# Designing an antibody against a bacterial DUF5666 protein

The target is a bacterial protein containing a DUF5666 domain. The binding site runs across strands and neighboring loops rich in glutamate, with a few lysines among them.

Target sequence: MKHLIGMLLLAGTVLSASPSIQAGEEFYGTIEKRPEGKVGTWTIGGREVVVTEKTKLEEDEGPLVVGACVEVEYEGDSVEEIETEKPEKCRKGRNPS

Starting antibody Fv: VH: EVQLVESGGGLVQPGRSLRLSCAASGFTFSLYSMHWVRQVPGKGLEWVSGISDDGSSTGYVKSVKGRFTISRDNAKNSLYLQMNSLRAEDTALYYCVKVNILKRSGKLKTSWGQGTLVTVSS VL: DIQMTQSPSTLSASVGDRVTITCRASQSIRSLLAWYQQKPGKAPKFLIYKASSLSRGTPSRFSGSGDGTEFSLTISSLQPDDFATYYCLEYGQLPFTFGQGTKVEIK

Co-folded model of the target and the binder:
Amino acid sequence: MKHLIGMLLLAGTVLSASPSIQAGEEFYGTIEKRPEGKVGTWTIGGREVVVTEKTKLEEDEGPLVVGACVEVEYEGDSVEEIETEKPEKCRKGRNPS
Amino acid sequence: EVQLVESGGGLVQPGRSLRLSCAASGFTFSLYSMHWVRQVPGKGLEWVSGISDDGSSTGYVKSVKGRFTISRDNAKNSLYLQMNSLRAEDTALYYCVKVNILKRSGKLKTSWGQGTLVTVSS
Amino acid sequence: DIQMTQSPSTLSASVGDRVTITCRASQSIRSLLAWYQQKPGKAPKFLIYKASSLSRGTPSRFSGSGDGTEFSLTISSLQPDDFATYYCLEYGQLPFTFGQGTKVEIK
């Protein structure tokens, strides 16, 4: 999990009224592991991703299964959305910006 | 698949009221903000009103503030627009819109219904 | 509130033409601008977000650019399916504001 990196997310450089968004808060990765249901810890692109009932799941490019390429978007320290993406987004190892 | 089906439009006289409904399916309704956008004949698109996922925050375009009320029922997967004191300039096709904005990335995705026509005429 | 000024109002073009539509915001909206395509009797179709990012299913001949107050939508080689009305939308703050629209017509 990237909580320690999240704690480094420009928190000291962002005023209280500013968004806590930083470059690199979203990334592309392949689902390596997930619970049977929605809620719990997923492993995506080698990272642990905590999914809750508030997490948005978007399956426009296919189902959210092990082996699927996904984009993970954060809101602060929590995951806001996981969305299936075209496989080529994961093969180059790029993080979205 | 996302489906948004508007209803409740019709012909009404100025000063009267109308209630629009939007039935949503194919997504977890309670996680998304919902909006009304209208299209006035001879004009372009106009955002009218929006409501947050839990209903705690609402917004309105100035021309409808005080007359229109947006609400939602998350148990029924439904969005509503109560339109009071209707005027001729409120004549439009009213769209129900699912809006997903990711504030961190600035990513936007919208899904639209087919619209319901409101005609306000003497 | 933000004013969005879209130009031209109408654009006549032929299949294969490169066309460019512009939107100007009355104040900086950073890159929080979207483009929509609409055909008669249909709901608007979402094309581009964040000024230049293509949404799912948008053909690669569409591109967007801009930041701050000046934005454009370009169609590199106009196809028959592209004759439609195009709208920009700022979505950085409420109320959201659409441009007035640009009708792209066959010459």

Residues are numbered sequentially along each chain, not by an antibody scheme. All structures and outcomes here are computer predictions, not measurements. Each trial alters the running best, which at first is the starting design.

## Trial 1

Heavy-chain Lys103 grazes target Glu75 and Glu80, and heavy-chain Ser105 hydrogen-bonds to target Glu73. If we make K103F and S105K, do we lose affinity?

Yes, predicted affinity falls sharply, and no reliable pose emerges. Phenylalanine may suit the acidic surroundings poorly, or lysine may be too long to replace serine's hydrogen bond.

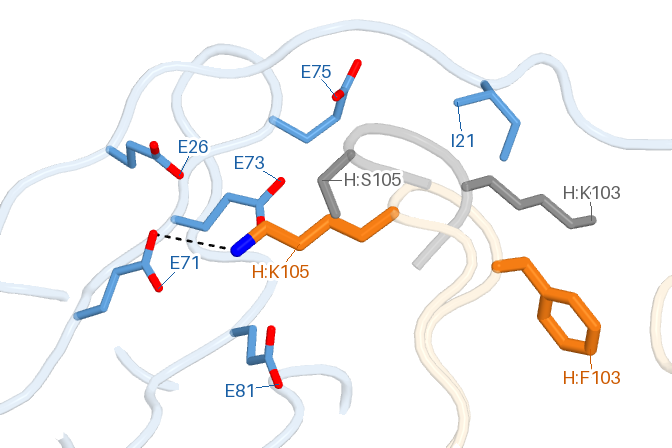
Heavy-chain K103F and S105K near target Glu73 and Glu75, with old side chains gray, new ones orange and target residues blue. Here and below, any dashes link polar atoms that lie close in one sampled model; the text goes by what most predictions agree on, which may be fewer bonds.

## Trial 2

Heavy-chain Leu31 rests against target Lys54 and Lys56, while heavy-chain Arg104 and Ser105 meet target Glu75 and Glu73, respectively. Light-chain Leu94 has no stable contact. Are heavy-chain L31R, R104G and S105G, with light-chain L94D, expected to increase affinity?

No; a large decrease is expected, and the antibody cannot be placed with confidence. Adjacent glycines remove side chains and may loosen CDR-H3, though the other substitutions could also matter.

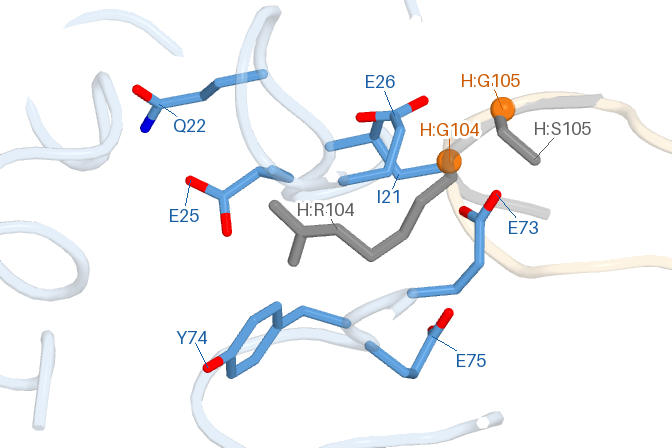
Heavy-chain R104G and S105G, overlaid on the earlier pose, near target Glu73, Tyr74 and Glu75.

## Trial 3

Heavy-chain Leu102 lies against target Glu73, Glu80 and Glu81. Is L102G an upgrade?

No, it is a large predicted downgrade, with no dependable pose. This lone substitution shows that the position matters. Leucine probably covers the nonpolar stems of the glutamates, whereas glycine offers no such packing and adds flexibility.

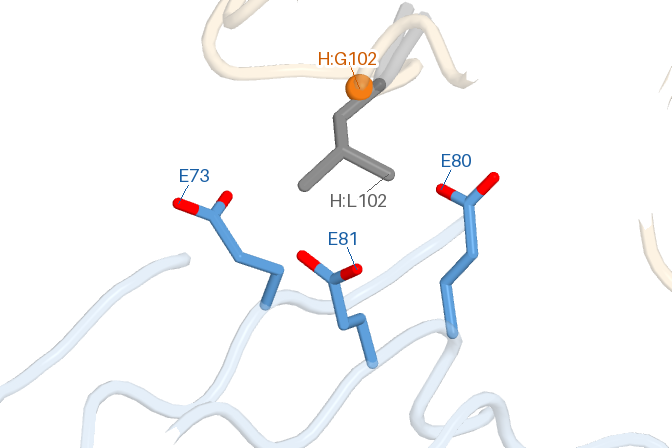
Heavy-chain L102G, overlaid on the earlier pose, with target Glu73, Glu80 and Glu81.

## Trial 4

Heavy-chain Leu31 touches the target's lysines, heavy-chain Leu102 and Lys103 lie by its glutamates, and light-chain Gly92 has no steady partner. If we make heavy-chain L31K, L102F and K103R with light-chain G92L, do we lose affinity?

Yes, modelled affinity drops steeply, leaving the pose uncertain. The phenylalanine ring may fit poorly where leucine sits, but its effect is not isolated.

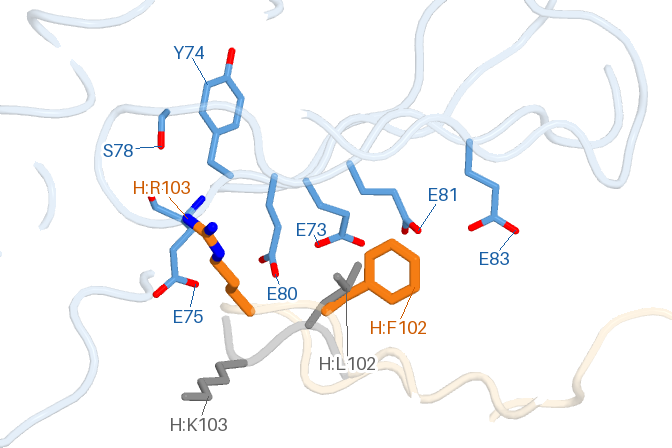
Heavy-chain L102F and K103R, overlaid on the earlier pose, near target Glu73, Glu75 and Glu80.

## Trial 5

Heavy-chain Tyr32 touches target Lys56 and hydrogen-bonds to target Glu58, which also forms a salt bridge with heavy-chain Lys98. Heavy-chain Arg104 leans on target Glu75, and light-chain Arg56 pairs with target Glu61. Should heavy-chain Y32R, K98R and R104S, with light-chain R56P, increase affinity?

No; a large decrease is expected, and no convincing complex forms. Disturbing both of these partners of Glu58 while removing the bridge to Glu61 may cost too much.

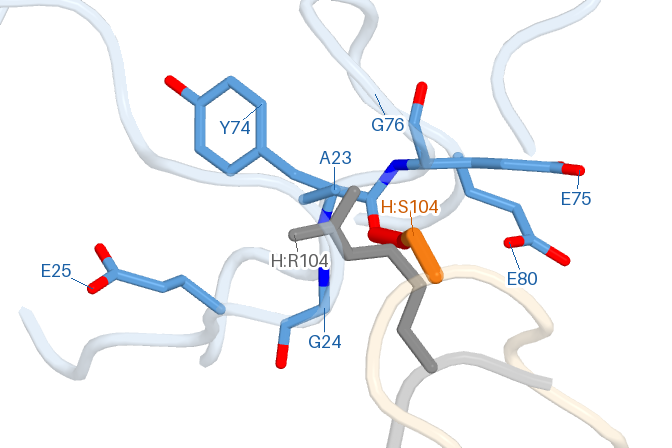
Heavy-chain R104S near target Ala23, Gly24 and Glu75.

## Trial 6

Heavy-chain Arg104 touches target Glu75 without forming a salt bridge. Is R104V an upgrade?

Yes, it is a predicted upgrade and becomes the running best. The pose shifts, and valine keeps the Glu75 contact while its backbone hydrogen-bonds to target Ser20, Ile21 and Gln22. Heavy-chain Lys103 also reaches target Gly12, and light-chain Leu32 meets target Ile21. A compact, branched side chain may let the loop settle closer, and arginine's charge appears dispensable.

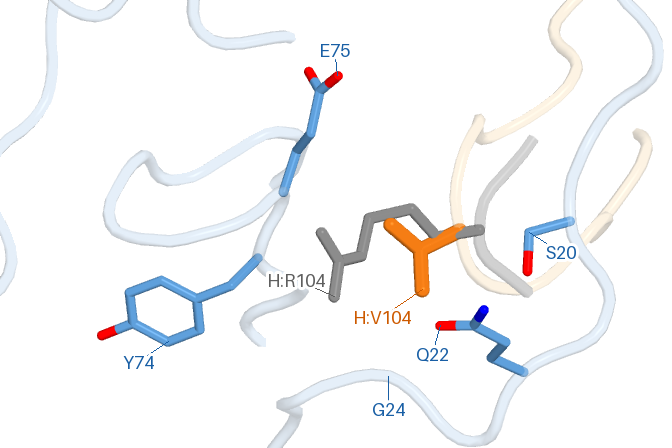
Heavy-chain R104V, with the old binder overlaid on the new pose, near target Ser20, Gln22 and Glu75.

## Trial 7

Heavy-chain Tyr32 bonds to target Glu58, heavy-chain His35 brushes target Leu15, and heavy-chain Ser56 has no lasting contact. Light-chain Arg30 engages target Ser18, Pro19 and Ile21. If we make heavy-chain Y32H, H35W and S56I with light-chain R30L, do we lose affinity?

Yes, computed affinity falls a long way, without a trustworthy pose. Histidine may not reach Glu58, and leucine cannot supply arginine's side-chain hydrogen bonds.

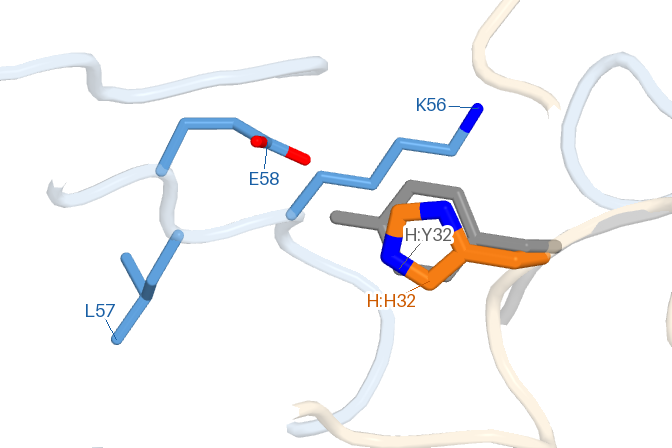
Heavy-chain Y32H, overlaid on the earlier pose, with target Lys56, Leu57 and Glu58.

## Trial 8

Heavy-chain Thr28 has no regular contact, while light-chain Arg56 touches target Asp60 and forms a salt bridge with Glu61. Are heavy-chain T28Q and light-chain R56H expected to increase affinity?

Yes, an increase is expected, and both carry forward. The glutamine hydrogen-bonds to target Lys38 and Glu53, and the histidine to target Glu61 and Glu83, although heavy-chain Lys103 leaves target Gly12. Glutamine can both accept and donate hydrogen bonds, which suits a lysine and glutamate pair. Either substitution, or both, may account for the gain.

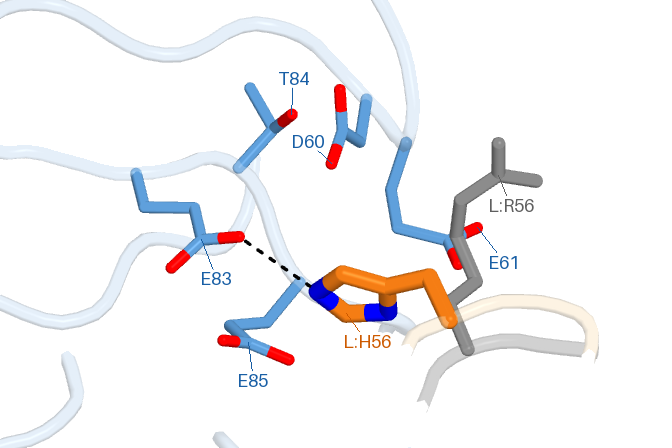
Light-chain R56H near target Asp60, Glu61 and Glu83.

## Trial 9

Heavy-chain Leu31 rests on target Lys54 and Lys56, heavy-chain Gly50 skims target Leu15, and heavy-chain Ile101 touches target Pro19. The backbone of light-chain Gly92 bonds to target Ser18. Is combining heavy-chain L31T, G50Y and I101V with light-chain G92R an upgrade?

No, a large downgrade is predicted. In a shifted pose, threonine and valine make only glancing contact, and the new tyrosine and arginine find no steady partners. Hydrogen bonds to target Ser20 and Ile21 vanish as others form to Leu57 and Glu58. Weaker packing on the lysines is one possible cause.

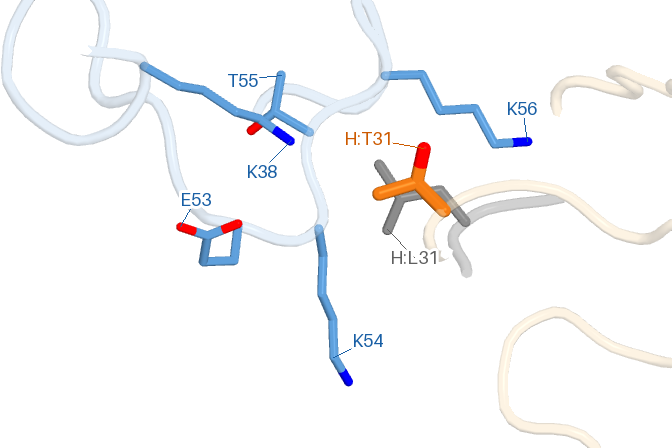
Heavy-chain L31T near target Glu53, Lys54 and Lys56.

## Trial 10

Heavy-chain Ser57 touches target Val14, and heavy-chain Leu102 sits against target Glu73, Glu80 and Glu81. If we make S57N and L102F, do we lose affinity?

Yes, predicted affinity falls heavily. The antibody takes a different pose, with asparagine lacking stable contact and phenylalanine against target Gly24, Glu26 and Glu73. As in trial 4, the ring may not fit leucine's place, though S57N could contribute.

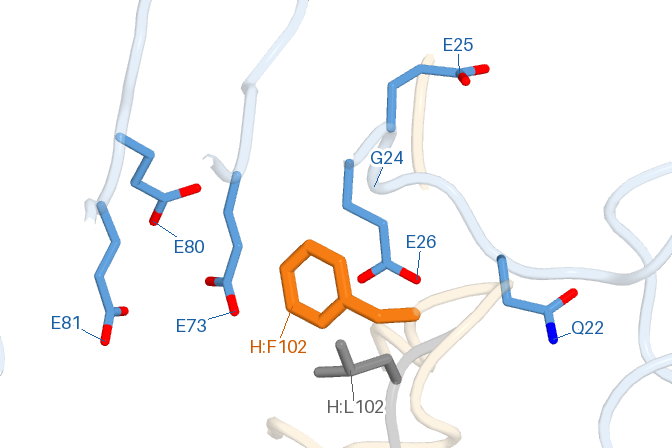
Heavy-chain L102F with target Gly24, Glu26, Glu73, Glu80 and Glu81.

## Trial 11

Heavy-chain Ser52 grazes target Thr13. Beside heavy-chain Leu102 on the glutamates, Lys103 now forms a salt bridge with target Glu75 and backbone bonds to target Ser20 and Glu80. Light-chain Arg30 bonds to target Ser18 and Pro19. Should heavy-chain S52H, L102W and K103S, with light-chain R30H, raise affinity?

No; a steep decrease is expected, with no credible pose. Tryptophan's bulk and the loss of lysine's charge are both plausible causes.

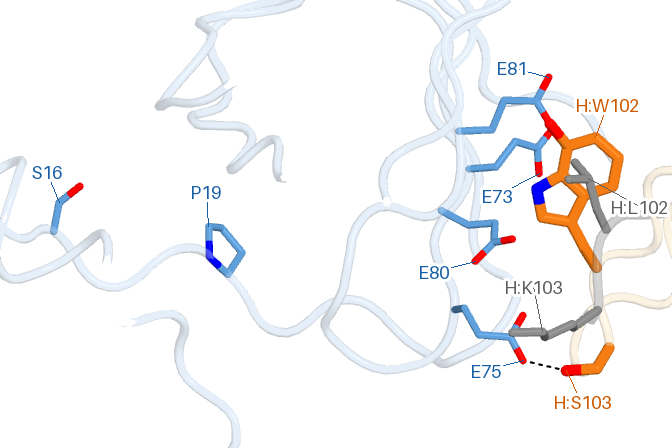
Heavy-chain L102W and K103S near target Glu73, Glu75, Glu80 and Glu81.

## Trial 12

Heavy-chain Gly106 only brushes target Pro19. Is G106L an upgrade?

No, it is more of a predicted sidegrade, so the running best stays. As the pose shifts, leucine meets target Val14 and heavy-chain Lys103 settles against target Glu80. These gains may simply offset lost packing on target Pro19 and lost hydrogen bonds to target Ser20.

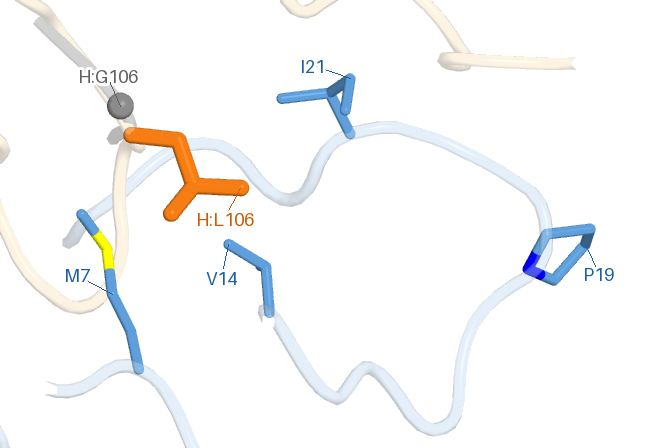
Heavy-chain G106L near target Val14, Pro19 and Ile21.

## Trial 13

Heavy-chain Ile101 rests on target Pro19, which heavy-chain Gly106 skims. Heavy-chain Ile51 and light-chain Ser55 lack steady contacts. If we make heavy-chain I51Y, I101L and G106L with light-chain S55G, do we lose affinity?

No, we gain predicted affinity, and all four join the running best. The pose shifts, heavy-chain Lys103 presses against target Glu80, and backbone bonds to target Ser20 and Ile21 disappear. None of the new residues makes more than slight contact, so the contacts do not explain the gain.

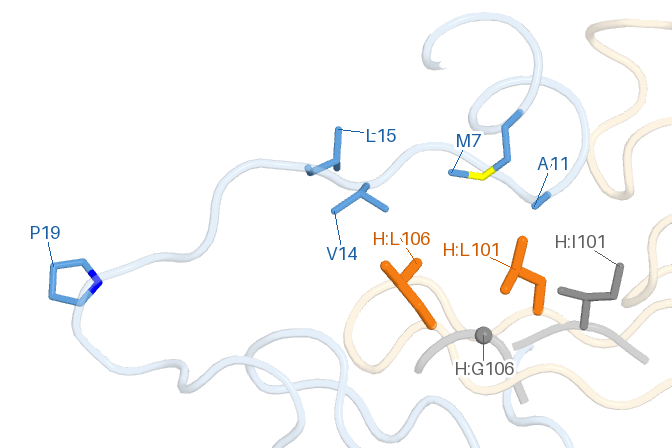
Heavy-chain I101L and G106L with target Val14, Leu15 and Pro19.

## Trial 14

Neither heavy-chain Leu106 nor light-chain Tyr91 consistently touches the target. Are heavy-chain L106K and light-chain Y91R expected to increase affinity?

No; a large decrease is expected, and the pose becomes unreliable. Direct contacts offer no explanation, but the new charges might disrupt packing between the antibody's own loops.

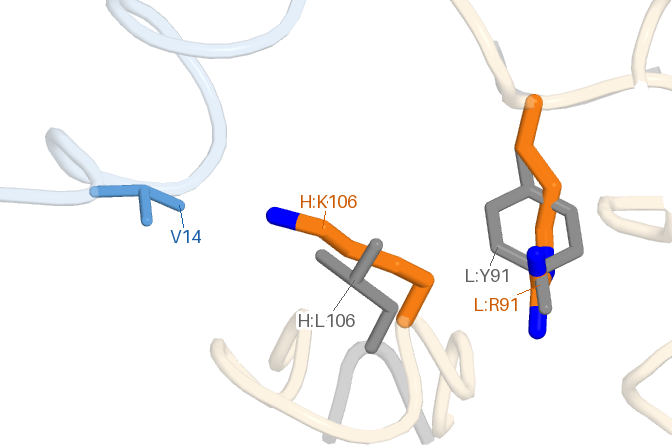
Heavy-chain L106K and light-chain Y91R, overlaid on the earlier pose, with target Val14.

## Trial 15

Heavy-chain Asn100 hydrogen-bonds to target Lys56 and Glu81. Light-chain Leu94 lies against target Leu10, which heavy-chain Thr58 grazes, and light-chain Tyr91 has no stable contact. Is combining heavy-chain T58V and N100H with light-chain Y91L and L94P an upgrade?

No, it is a large computed downgrade. In a shifted pose, histidine bonds to target Glu58 and Glu81, while the other new residues make little or no contact. Heavy-chain Lys107 gains salt bridges to target Glu73 and Glu81, and heavy-chain Lys109 loses packing on target Asp60. Giving up the Lys56 bond and Leu10 packing may outweigh the added bridges.

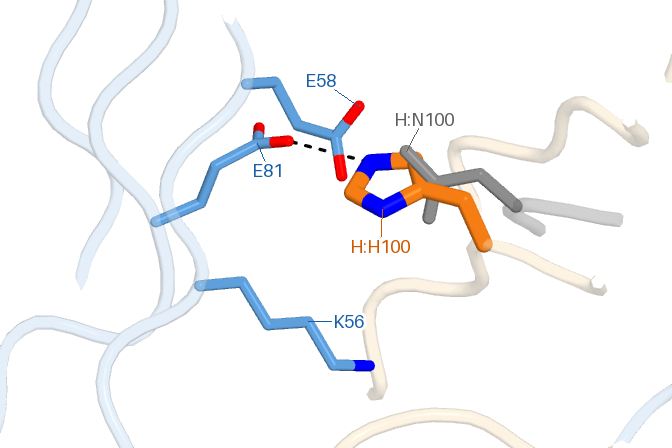
Heavy-chain N100H with target Lys56, Glu58 and Glu81.

## What this target wants

The overall best comes from trial 13 and is predicted to bind far better than the start. It carries heavy-chain T28Q, I51Y, I101L, R104V and G106L, with light-chain S55G and R56H.

Final sequence: VH: EVQLVESGGGLVQPGRSLRLSCAASGFQFSLYSMHWVRQVPGKGLEWVSGYSDDGSSTGYVKSVKGRFTISRDNAKNSLYLQMNSLRAEDTALYYCVKVNLLKVSLKLKTSWGQGTLVTVSS VL: DIQMTQSPSTLSASVGDRVTITCRASQSIRSLLAWYQQKPGKAPKFLIYKASSLGHGTPSRFSGSGDGTEFSLTISSLQPDDFATYYCLEYGQLPFTFGQGTKVEIK

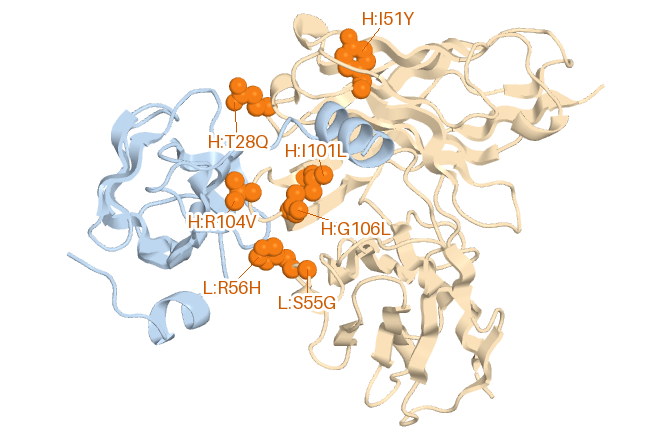
The final complex, with the target pale blue, the binder pale orange and side chains that differ from the start as orange spheres.

The predictions favor an interface led by CDR-H3, with positive charges at particular places. Heavy-chain Lys98, Lys103, Lys107 and Lys109 form salt bridges across target Glu58, Asp60, Glu71, Glu75 and Glu83. Between them, aliphatic side chains do best, and heavy-chain Leu102 and Val104 each have support from a single substitution.

Hydrogen bonds come from heavy-chain Gln28, Tyr32, Asn100 and Ser105 and light-chain His56, while heavy-chain Leu31 and light-chain Leu94 add nonpolar packing. The evidence for these is less direct, since they change only alongside other positions.

The predictions disfavor glycine at heavy-chain position 102, and probably aromatic rings there too. They also favor preserving the hydrogen bonds around target Lys56, Glu58 and Glu73 over adding positive charge merely because the target is acidic.